User: How does this starting minibinder sit on its target, a DUF892 family protein?

Target: MKTANEIFFYELAAMQDLEHQARSILGLLIGTRIQDSTLKRIIEDMAHASERHSDRIDACLRHLGTAPLQTRSAPIRGVQDDFQVFLRTPHNDAVRDLYALNAAQRITKLAIAGYEHLTDWATTIAAVTCTQCLLKNLIEKTETSQQLRKLNQTLSEQLLATTT

Starting design: DDVREDAKELFEEVKEIYNRYYRRFGGDDDDDDDDDDDDAEALEALGRILRKIRRLLRLIRRQNNDDDDDD

Structure prediction before any mutation:
């Protein structure tokens, strides 16, 4: 890779792979029978949001005339691996909910870092439509991160009150 | 035109969210460590987004001016 455009195309494809893997991991989390109804709703909304965010990335790639690369984001795979290791340990429903929340937040933080970088590059290369689409994704991820952060405080306090 | 108006709407939407957090952080709520930490992080993230939208609006204005000059 030698140019700003080539870096942007590569990172945009990596971001799309991140969203695809995020949907798969969120499906795994939903399948663990989340007990807190607010957490379940947020994670379900996140899975739908990842599809919508991938659609906006697809629109950027088509606008630029580039087909997606088969790039795999290594950091997000670690989120799945850590959660699967946890599932093999003894735990109760409240602890499982907190670990699912932690996994969802790690996914969201990885996405935020990616979109902050991509929006800067999109502006630098004057890709106006892509910048706007990526900003919409970044805003939605930022709001999700805040929702998860506040819920984490609530669920953590509830666990402490019942187990200590 | 449409892209510019969409970007302005996005800026105003984020600004409203930012101002809501700012009032909580800066004045209206009790100083609770848990809420203050979350609000401060949210304010910083939204502030960065507002600057990104301003950069987008400047880019759109520059492109519109170039089109007028050339055509």
């Amino acid at each position: 890779m030698k140019t700003a455009n080539e870096i942007f195309f590569y990172e945009l494809a990596a971001m799309q792979d991140l969203e695809h893997q995020a949907r798969s991991i969120l499906g795994l989390l939903i399948g663990t029978r989340i007990q807190d109804s607010t957490l379940k709703r947020i994670i379900e909304d996140m899975a739908h949001a990842s599809e919508r965010h991938s659609d906006r990335i697809d629109a950027c790639l088509r606008h630029l005339g580039t087909a997606p690369l088969q790039t795999r984001s290594a950091p997000i795979r670690g989120v799945q691996d850590d959660f699967q290791v946890f599932l093999r340990t003894p735990h109760n429903d409240a602890v499982r909910d907190l670990y699912a929340l932690n996994a969802a937040q790690r996914i969201t933080k990885l996405a935020i870092a990616g979109y902050e970088h991509l929006t800067d590059w999109a502006t630098t290369i004057a890709a106006v439509t892509c910048t706007q689409c990526l900003l919409k994704n970044l805003i939605e991820k930022t709001e999700t991160s805040q929702q998860l952060r506040k819920l984490n405080q609530t669920l953590s306090e509830q666990l402490l009150a019942t187990t200590t | 035109d449409d892209v510019r108006e969409d970007a302005k709407e996005l800026f105003e939407e984020v600004k409203e969210i930012y101002n809501r957090y700012y009032r909580r952080f800066g004045g209206d709520d009790d100083d609770d460590d848990d809420d203050d930490d979350d609000d401060a992080e949210a304010l910083e993230a939204l502030g960065r987004i507002l600057r990104k939208i301003r950069r987008l609006l400047r880019l759109i204005r520059r492109q519109n001016n170039d089109d007028d000059d050339d055509d």

Advisor: Every structure and binding effect here is computed, not measured. The binder lays two helices against a helical face of the target. Its residues run up to 71, and all the target residues discussed are numbered above 100.

On the binder's first helix, Leu10 and Val14 meet target Ile139. The second helix does more: Ile49 sits against Leu138, Ile139 and Thr142, while Leu56, Leu59 and Ile60 gather around Val128. Binder Arg48, Lys52 and Arg55 face the acidic Glu116 and Asp120, and Asp38 and Glu41 pair with target Arg149. Each trial alters the parent sequence, meaning the best design so far.

User: The first trial is I17F+R24Y+I49V. Ile17 grazes target Glu143, Arg24 lies near the like-charged Lys150, and Ile49 touches Leu138, Ile139 and Thr142. What happens?

Advisor: Computed binding goes down sharply. Phe17 still only grazes Glu143, Tyr24 has no lasting partner, and Val49 loses Thr142, although binder Leu56 gains Leu135. The shorter valine may leave the central patch underfilled, but its effect is not isolated.

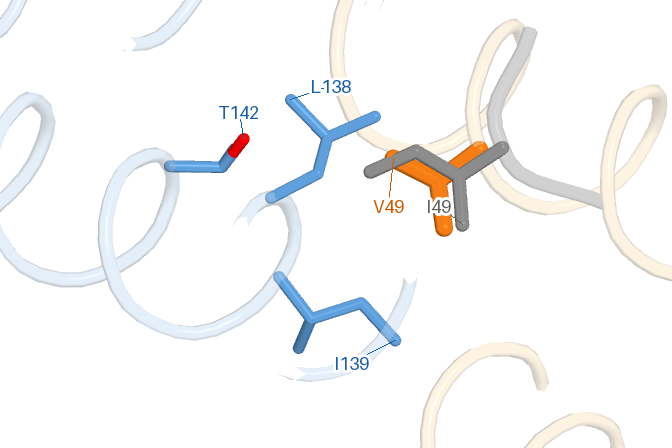
I49V beside target Leu138, Ile139 and Thr142, with the old side chain gray, the new one orange and target residues blue. These views use one predicted model apiece and draw its polar contacts as dashes; a bond that most other predictions lack is treated as absent in the text.

User: What about Y21K+R24H+D38E? Tyr21 rests against target Gln146, Arg24 is near Lys150, and Asp38 has a salt bridge to Arg149 and a hydrogen bond to Gln153.

Advisor: Predicted binding is weaker. Lys21 hydrogen-bonds to Gln146 and His24 holds no contact, while Glu38 only brushes Arg149 and Gln153. Glutamate keeps the charge, but its extra carbon may put that charge out of position.

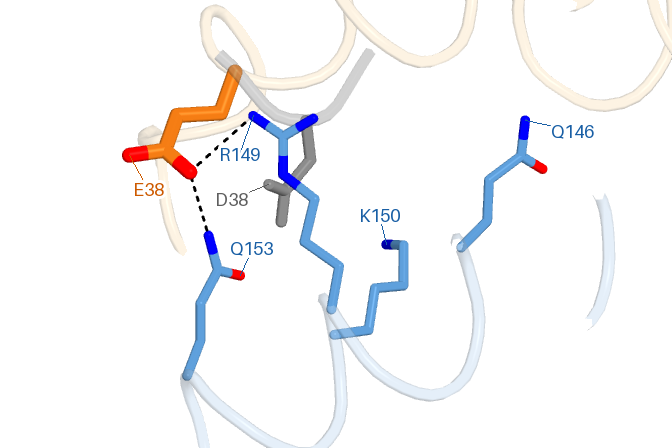
D38E with target Arg149 and Gln153.

User: And I17K+D38I, where Ile17 skims target Glu143 and Asp38 bonds with Arg149 and Gln153?

Advisor: This comes out ahead in the prediction, and both swaps enter the parent sequence. Lys17 forms a salt bridge with Glu143, and Ile38 lies against Arg149 without the old polar bonds. The new charge pair may outweigh those losses, or isoleucine may suit the hydrocarbon stem of arginine.

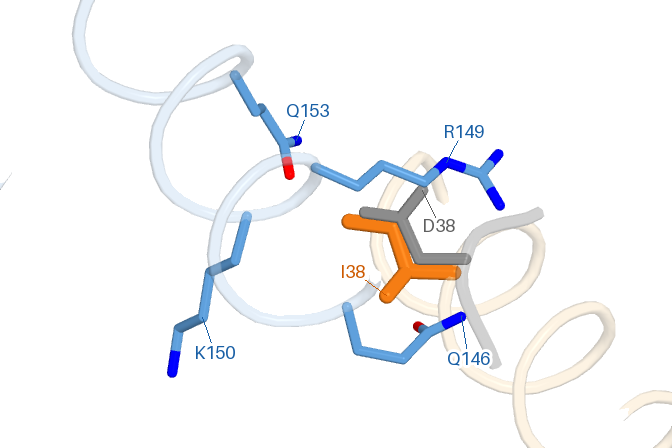
D38I near target Arg149, Lys150 and Gln153.

User: How does A42E+K52N+L56M fare? Ala42 touches target Gln146. Lys52 bonds to Asp120, Thr119 and the Glu116 backbone while lying along Leu135 and Leu138. Leu56 meets Val128, Thr131 and Gln132.

Advisor: It is a large predicted loss. Asn52 keeps Leu135 and hydrogen-bonds to Asp120, but the rest of the lysine's network disappears. Met56 trades Val128 for Leu135, and Glu42 gains a salt bridge to Arg149. Losing lysine's reach and charge is a likely cause.

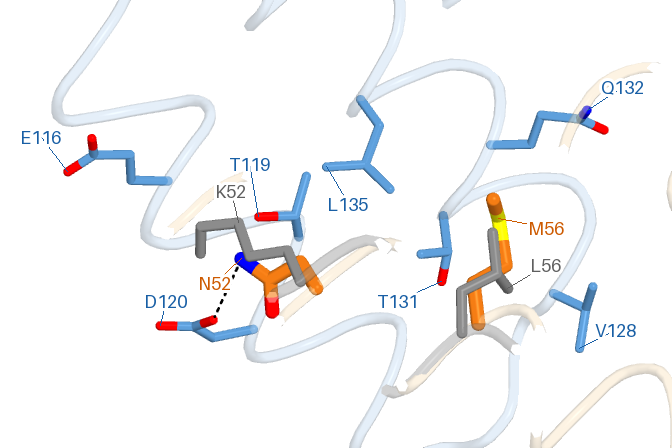
K52N+L56M with target Glu116, Asp120, Val128 and Leu135.

User: In D34N+R48N, the binder's loop residue Asp34 starts near the like-charged Glu157, and Arg48 pairs with target Glu116. What follows?

Advisor: Computed binding is about the same, so the parent sequence stays. Neither asparagine holds a contact. The Arg48 salt bridge may be dispensable, or relief of repulsion in the loop may offset its loss.

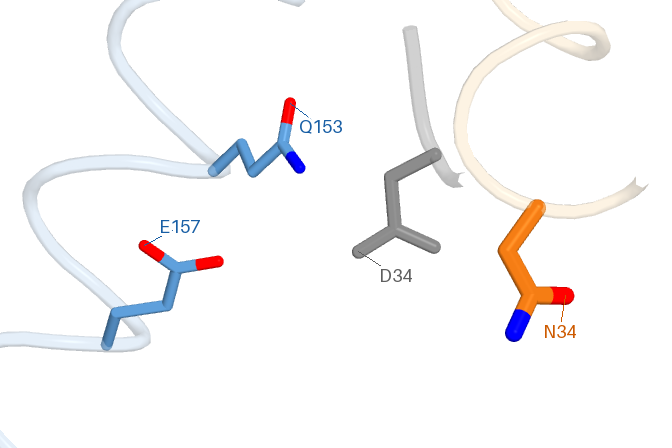
D34N near target Gln153 and Glu157.

User: What of L10I+L56Q? Leu10 touches target Lys136 and Ile139, and Leu56 sits against Val128, Thr131 and Gln132.

Advisor: Predicted binding is much weaker. Ile10 loses Ile139. Gln56 keeps its neighbors and adds a hydrogen bond to the Val128 backbone, but that may not repay the cost of stripping water from an amide. Either swap could be responsible.

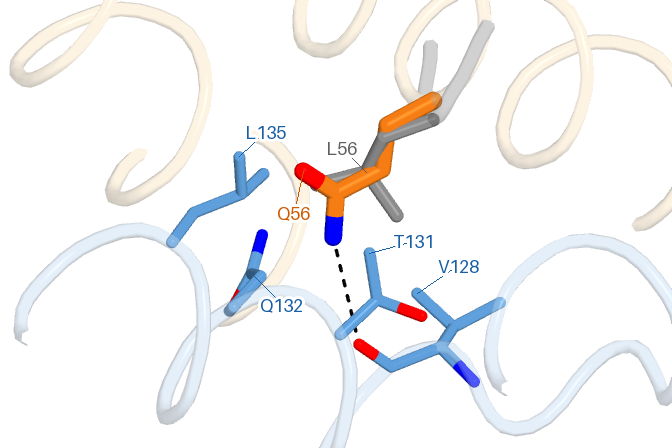
L56Q among target Val128, Thr131, Gln132 and Leu135.

User: Next is D35E+E41I+R55F. Asp35 brushes target Gln153, Glu41 pairs with Lys109 and Arg149, and Arg55 pairs with Asp120 and touches Thr123.

Advisor: It comes out behind in the prediction. Glu35 changes little. Ile41 still touches Arg149 and Phe55 still touches Thr123, but their salt bridges are gone, suggesting that nonpolar contact does not replace charge pairing at one or both sites.

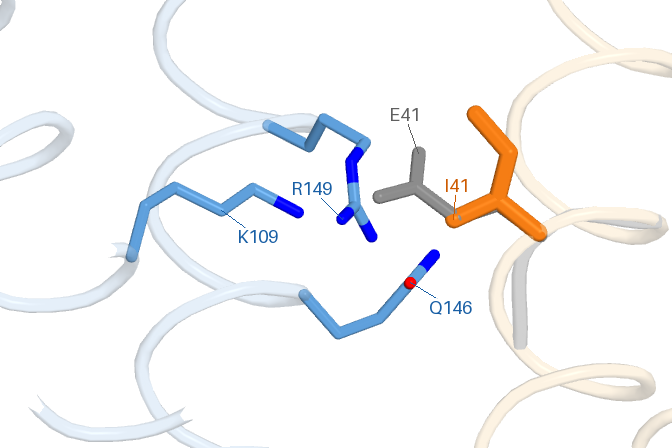
E41I with target Lys109, Gln146 and Arg149.

User: And V3F+D37E+L59V? Val3 hydrogen-bonds through its backbone to target Gln132, Asp37 grazes Arg149, and Leu59 meets Thr123, Ala126 and Val128.

Advisor: The prediction is essentially level, and nothing carries forward. Phe3 keeps the backbone bond and reaches Val128, Glu37 skims Gln153, and Val59 retains only Ala126. These positions seem tolerant, perhaps because they lie at the edge of the interface.

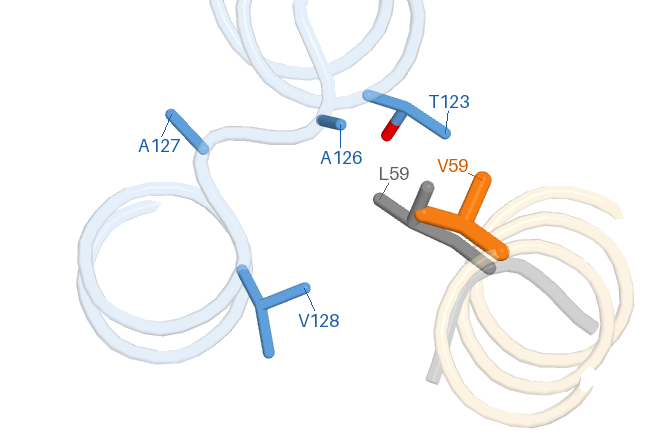
L59V beside target Thr123, Ala126 and Val128.

User: What does E41L+R48Y+I49A do? Glu41 pairs with target Lys109 and Arg149, Arg48 pairs with Glu116, and Ile49 covers Leu138, Ile139 and Thr142.

Advisor: Computed binding goes far down. Leu41 rests on Arg149 and Tyr48 on Glu116 and Leu138, without salt bridges. Ala49 reaches only Ile139, and binder Lys52 loses its hold on Glu116 and Thr119. As with valine, a smaller residue at 49 probably leaves a gap, here compounded by lost charges.

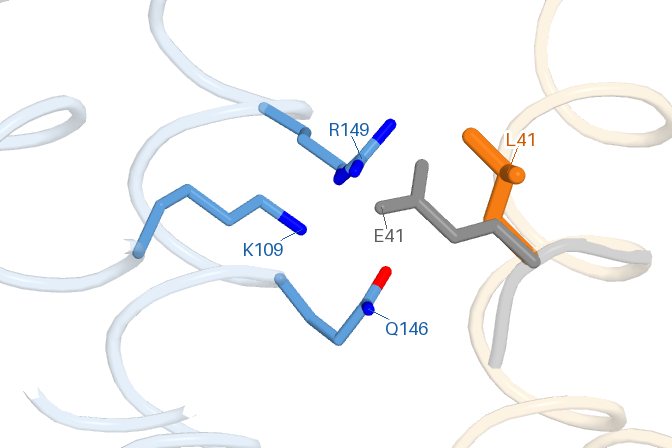
E41L with target Lys109, Gln146 and Arg149.

User: How about D34A+D37R, with Asp34 near target Glu157 and Asp37 just reaching Arg149?

Advisor: Predicted binding hardly moves, and the parent sequence stands. Ala34 touches Gln153, while Arg37 finds no stable partner. Neither aspartate appears to contribute much.

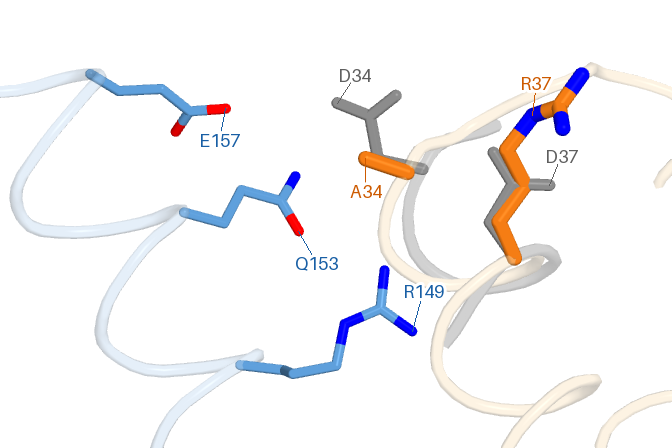
D34A+D37R near target Arg149, Gln153 and Glu157.

User: Then comes A45E+R48K+L56F. Ala45 skims target Thr142, Arg48 pairs with Glu116, and Leu56 touches Val128, Thr131 and Gln132.

Advisor: There is no clear predicted gain or loss, so none is kept. Glu45 bonds with Lys109, Arg149 and Gln146, Lys48 preserves the salt bridge, and Phe56 adds Leu135. However, binder Lys52 loses Leu135 and Ile60 loses Val128. The ring seems to fit at its neighbors' expense, which may cancel the added contacts.

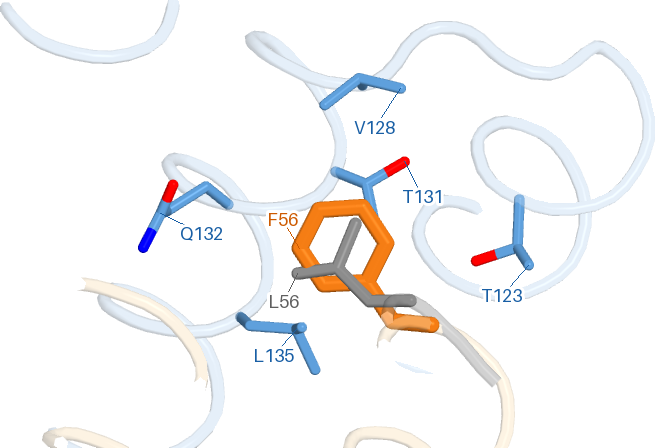
L56F among target Val128, Thr131, Gln132 and Leu135.

User: What happens with D34T+L56Y? Asp34 is close to target Glu157, and Leu56 again lies against Val128, Thr131 and Gln132.

Advisor: Computed binding goes down. Thr34 hydrogen-bonds to Gln153, and Tyr56 to Gln132 and the Val128 backbone, while binder Ile60 loses Val128. Since phenylalanine was tolerated, though alongside different swaps, burying tyrosine's hydroxyl may cost more than its bonds return.

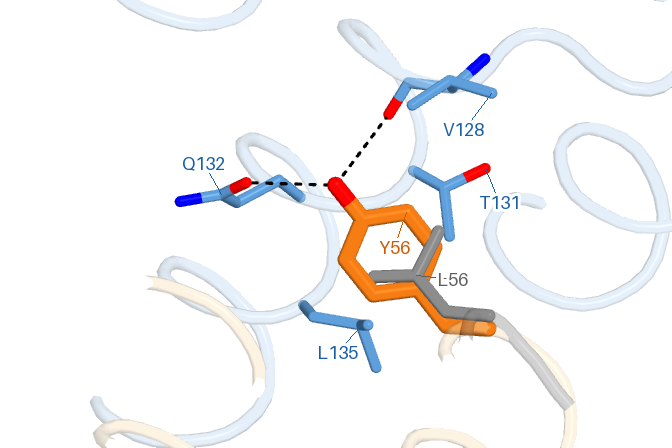
L56Y among target Val128, Thr131, Gln132 and Leu135.

User: And K17E+K52E? Lys17 pairs with target Glu143, while Lys52 bonds to Glu116, Thr119 and Asp120 and lies along Leu135 and Leu138.

Advisor: That falls far behind in the prediction. Glu17 loses contact, and Glu52 keeps only Leu135 while placing its negative charge near Asp120. Both reversals put an acid opposite an acid, which probably explains the loss.

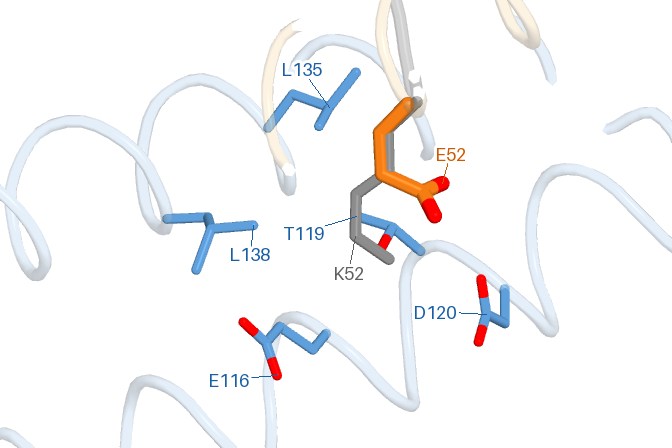
K52E with target Glu116, Thr119, Asp120 and Leu135.

User: What about L10M+D37E+I60L? Leu10 meets target Lys136 and Ile139, Asp37 grazes Arg149, and Ile60 touches Val128.

Advisor: Predicted binding holds steady, leaving the parent sequence unchanged. Met10 keeps its contacts and adds Gln132 and Leu135, while Glu37 and Leu60 behave like their predecessors. Similar hydrophobic side chains seem acceptable when they preserve the existing packing.

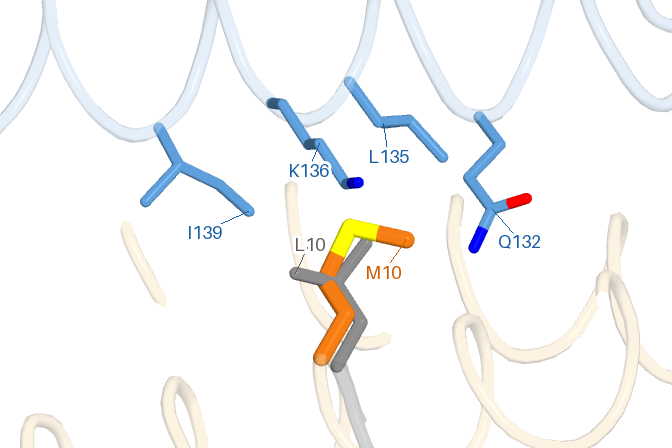
L10M beside target Gln132, Leu135, Lys136 and Ile139.

User: How does I38D+R55Y fare? Ile38 rests on target Arg149, and Arg55 pairs with Asp120 and touches Thr123.

Advisor: The result is a predicted loss. Asp38 regains its salt bridge to Arg149, but Tyr55 holds no contact. Both trials placing an aromatic residue at 55 lose ground, which points to the Asp120 pairing, although removing Ile38 may also matter.

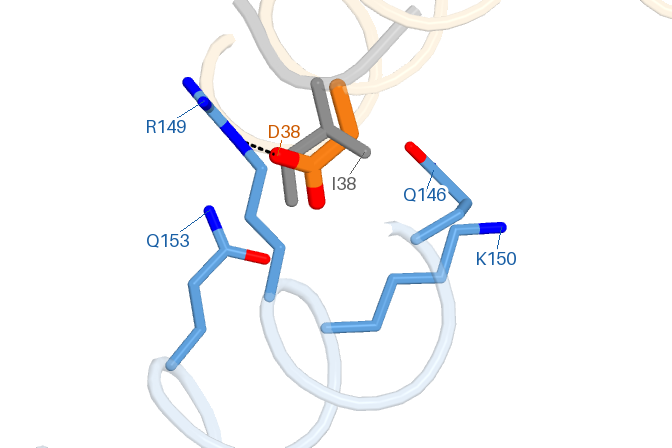
I38D near target Arg149, Lys150 and Gln153.

User: And L56Y+L59I? Leu56 touches target Val128, Thr131 and Gln132, and Leu59 touches Thr123, Ala126 and Val128.

Advisor: Predicted binding is weaker. Tyr56 again hydrogen-bonds to Gln132 and the Val128 backbone, Ile59 keeps only Thr123, and binder Leu10 loses Lys136. Together with the earlier glutamine and tyrosine results, this suggests that position 56 disfavors polar groups.

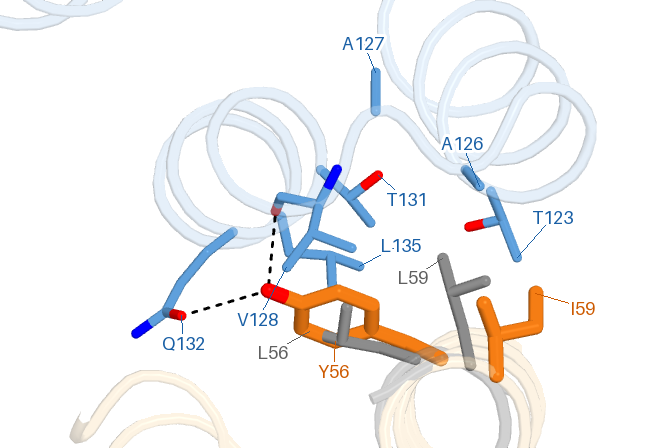
L56Y+L59I with target Thr123, Ala126, Val128 and Gln132.

User: What does D35F+L46F+R54E do? Asp35 brushes target Gln153, and neither Leu46 nor Arg54 has a lasting contact with the target.

Advisor: Computed binding goes up, and all three swaps join the parent sequence. Phe46 reaches Thr142 and Glu143, while Phe35 and Glu54 hold no contact. Binder Tyr21 also gains a hydrogen bond to Gln146, and Asp36 a salt bridge to Lys150. The larger ring at 46 plausibly fills unused space, but the other swaps could help indirectly.

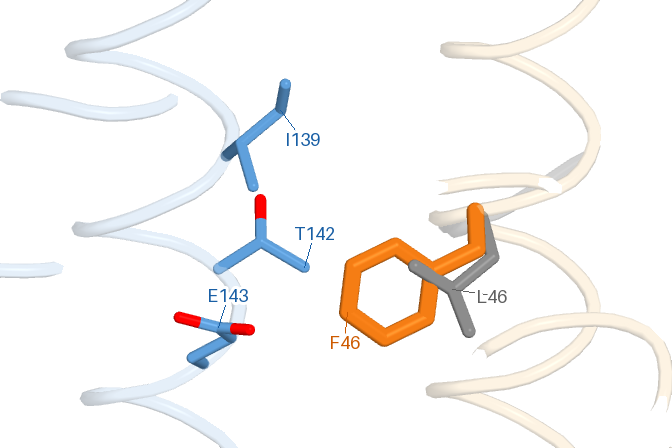
L46F beside target Ile139, Thr142 and Glu143.

User: What about D6I+E41D+L59V? Asp6 skims target Gln132, Glu41 pairs with Arg149, and Leu59 meets Ala126 and Val128.

Advisor: It comes out about even in the prediction and is not kept. Ile6 settles against Gln132, which binder Leu56 loses. Asp41 preserves the salt bridge, and Val59 keeps only Ala126. Charge may matter more than length at 41.

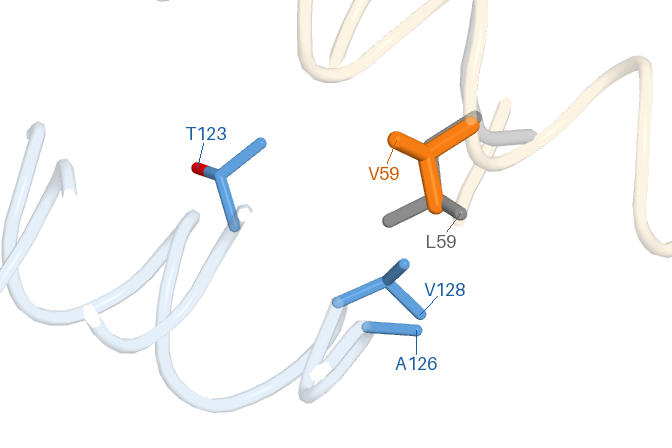
L59V near target Thr123, Ala126 and Val128.

User: Which design is best overall?

Advisor: The one carrying I17K+D35F+D38I+L46F+R54E, which has stronger predicted binding than the start and a confidently modelled interface.

Final design: DDVREDAKELFEEVKEKYNRYYRRFGGDDDDDDDFDDIDAEALEAFGRILRKIERLLRLIRRQNNDDDDDD

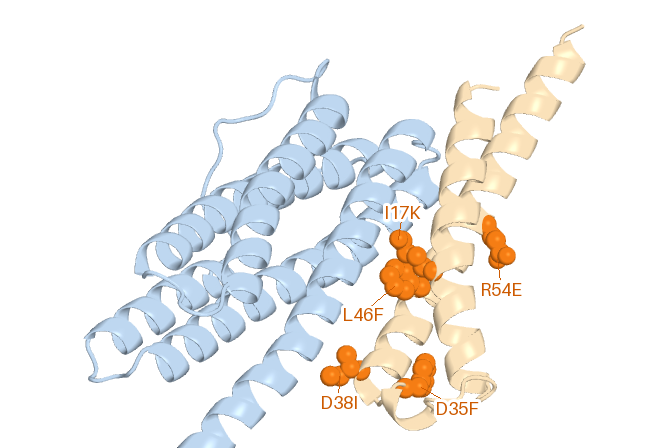
The final complex, with the target pale blue, the binder pale orange and side chains that differ from the start as orange spheres.

User: What does this target want from a binder?

Advisor: The swaps come in groups, so individual roles are inferred. The predictions favor a well-filled hydrophobic strip: isoleucine at binder position 49 against target Leu138, Ile139 and Thr142, leucine or methionine at 10 against Ile139, and leucine or phenylalanine at 56 beside Val128. Phe46 and Ile38 each accompany a predicted gain.

Around that strip, they favor complementary charges: Lys52 reaching target Glu116, Thr119 and Asp120, Arg55 facing Asp120, Lys17 facing Glu143, and an acid at 41 facing Arg149. Binder positions 34, 37, 48 and 59 appear more forgiving.

They disfavor shrinking position 49, putting glutamine or tyrosine at 56, replacing Lys52 with a shorter neutral or acidic residue, and trading the salt bridges at 41 and 55 for uncharged bulk.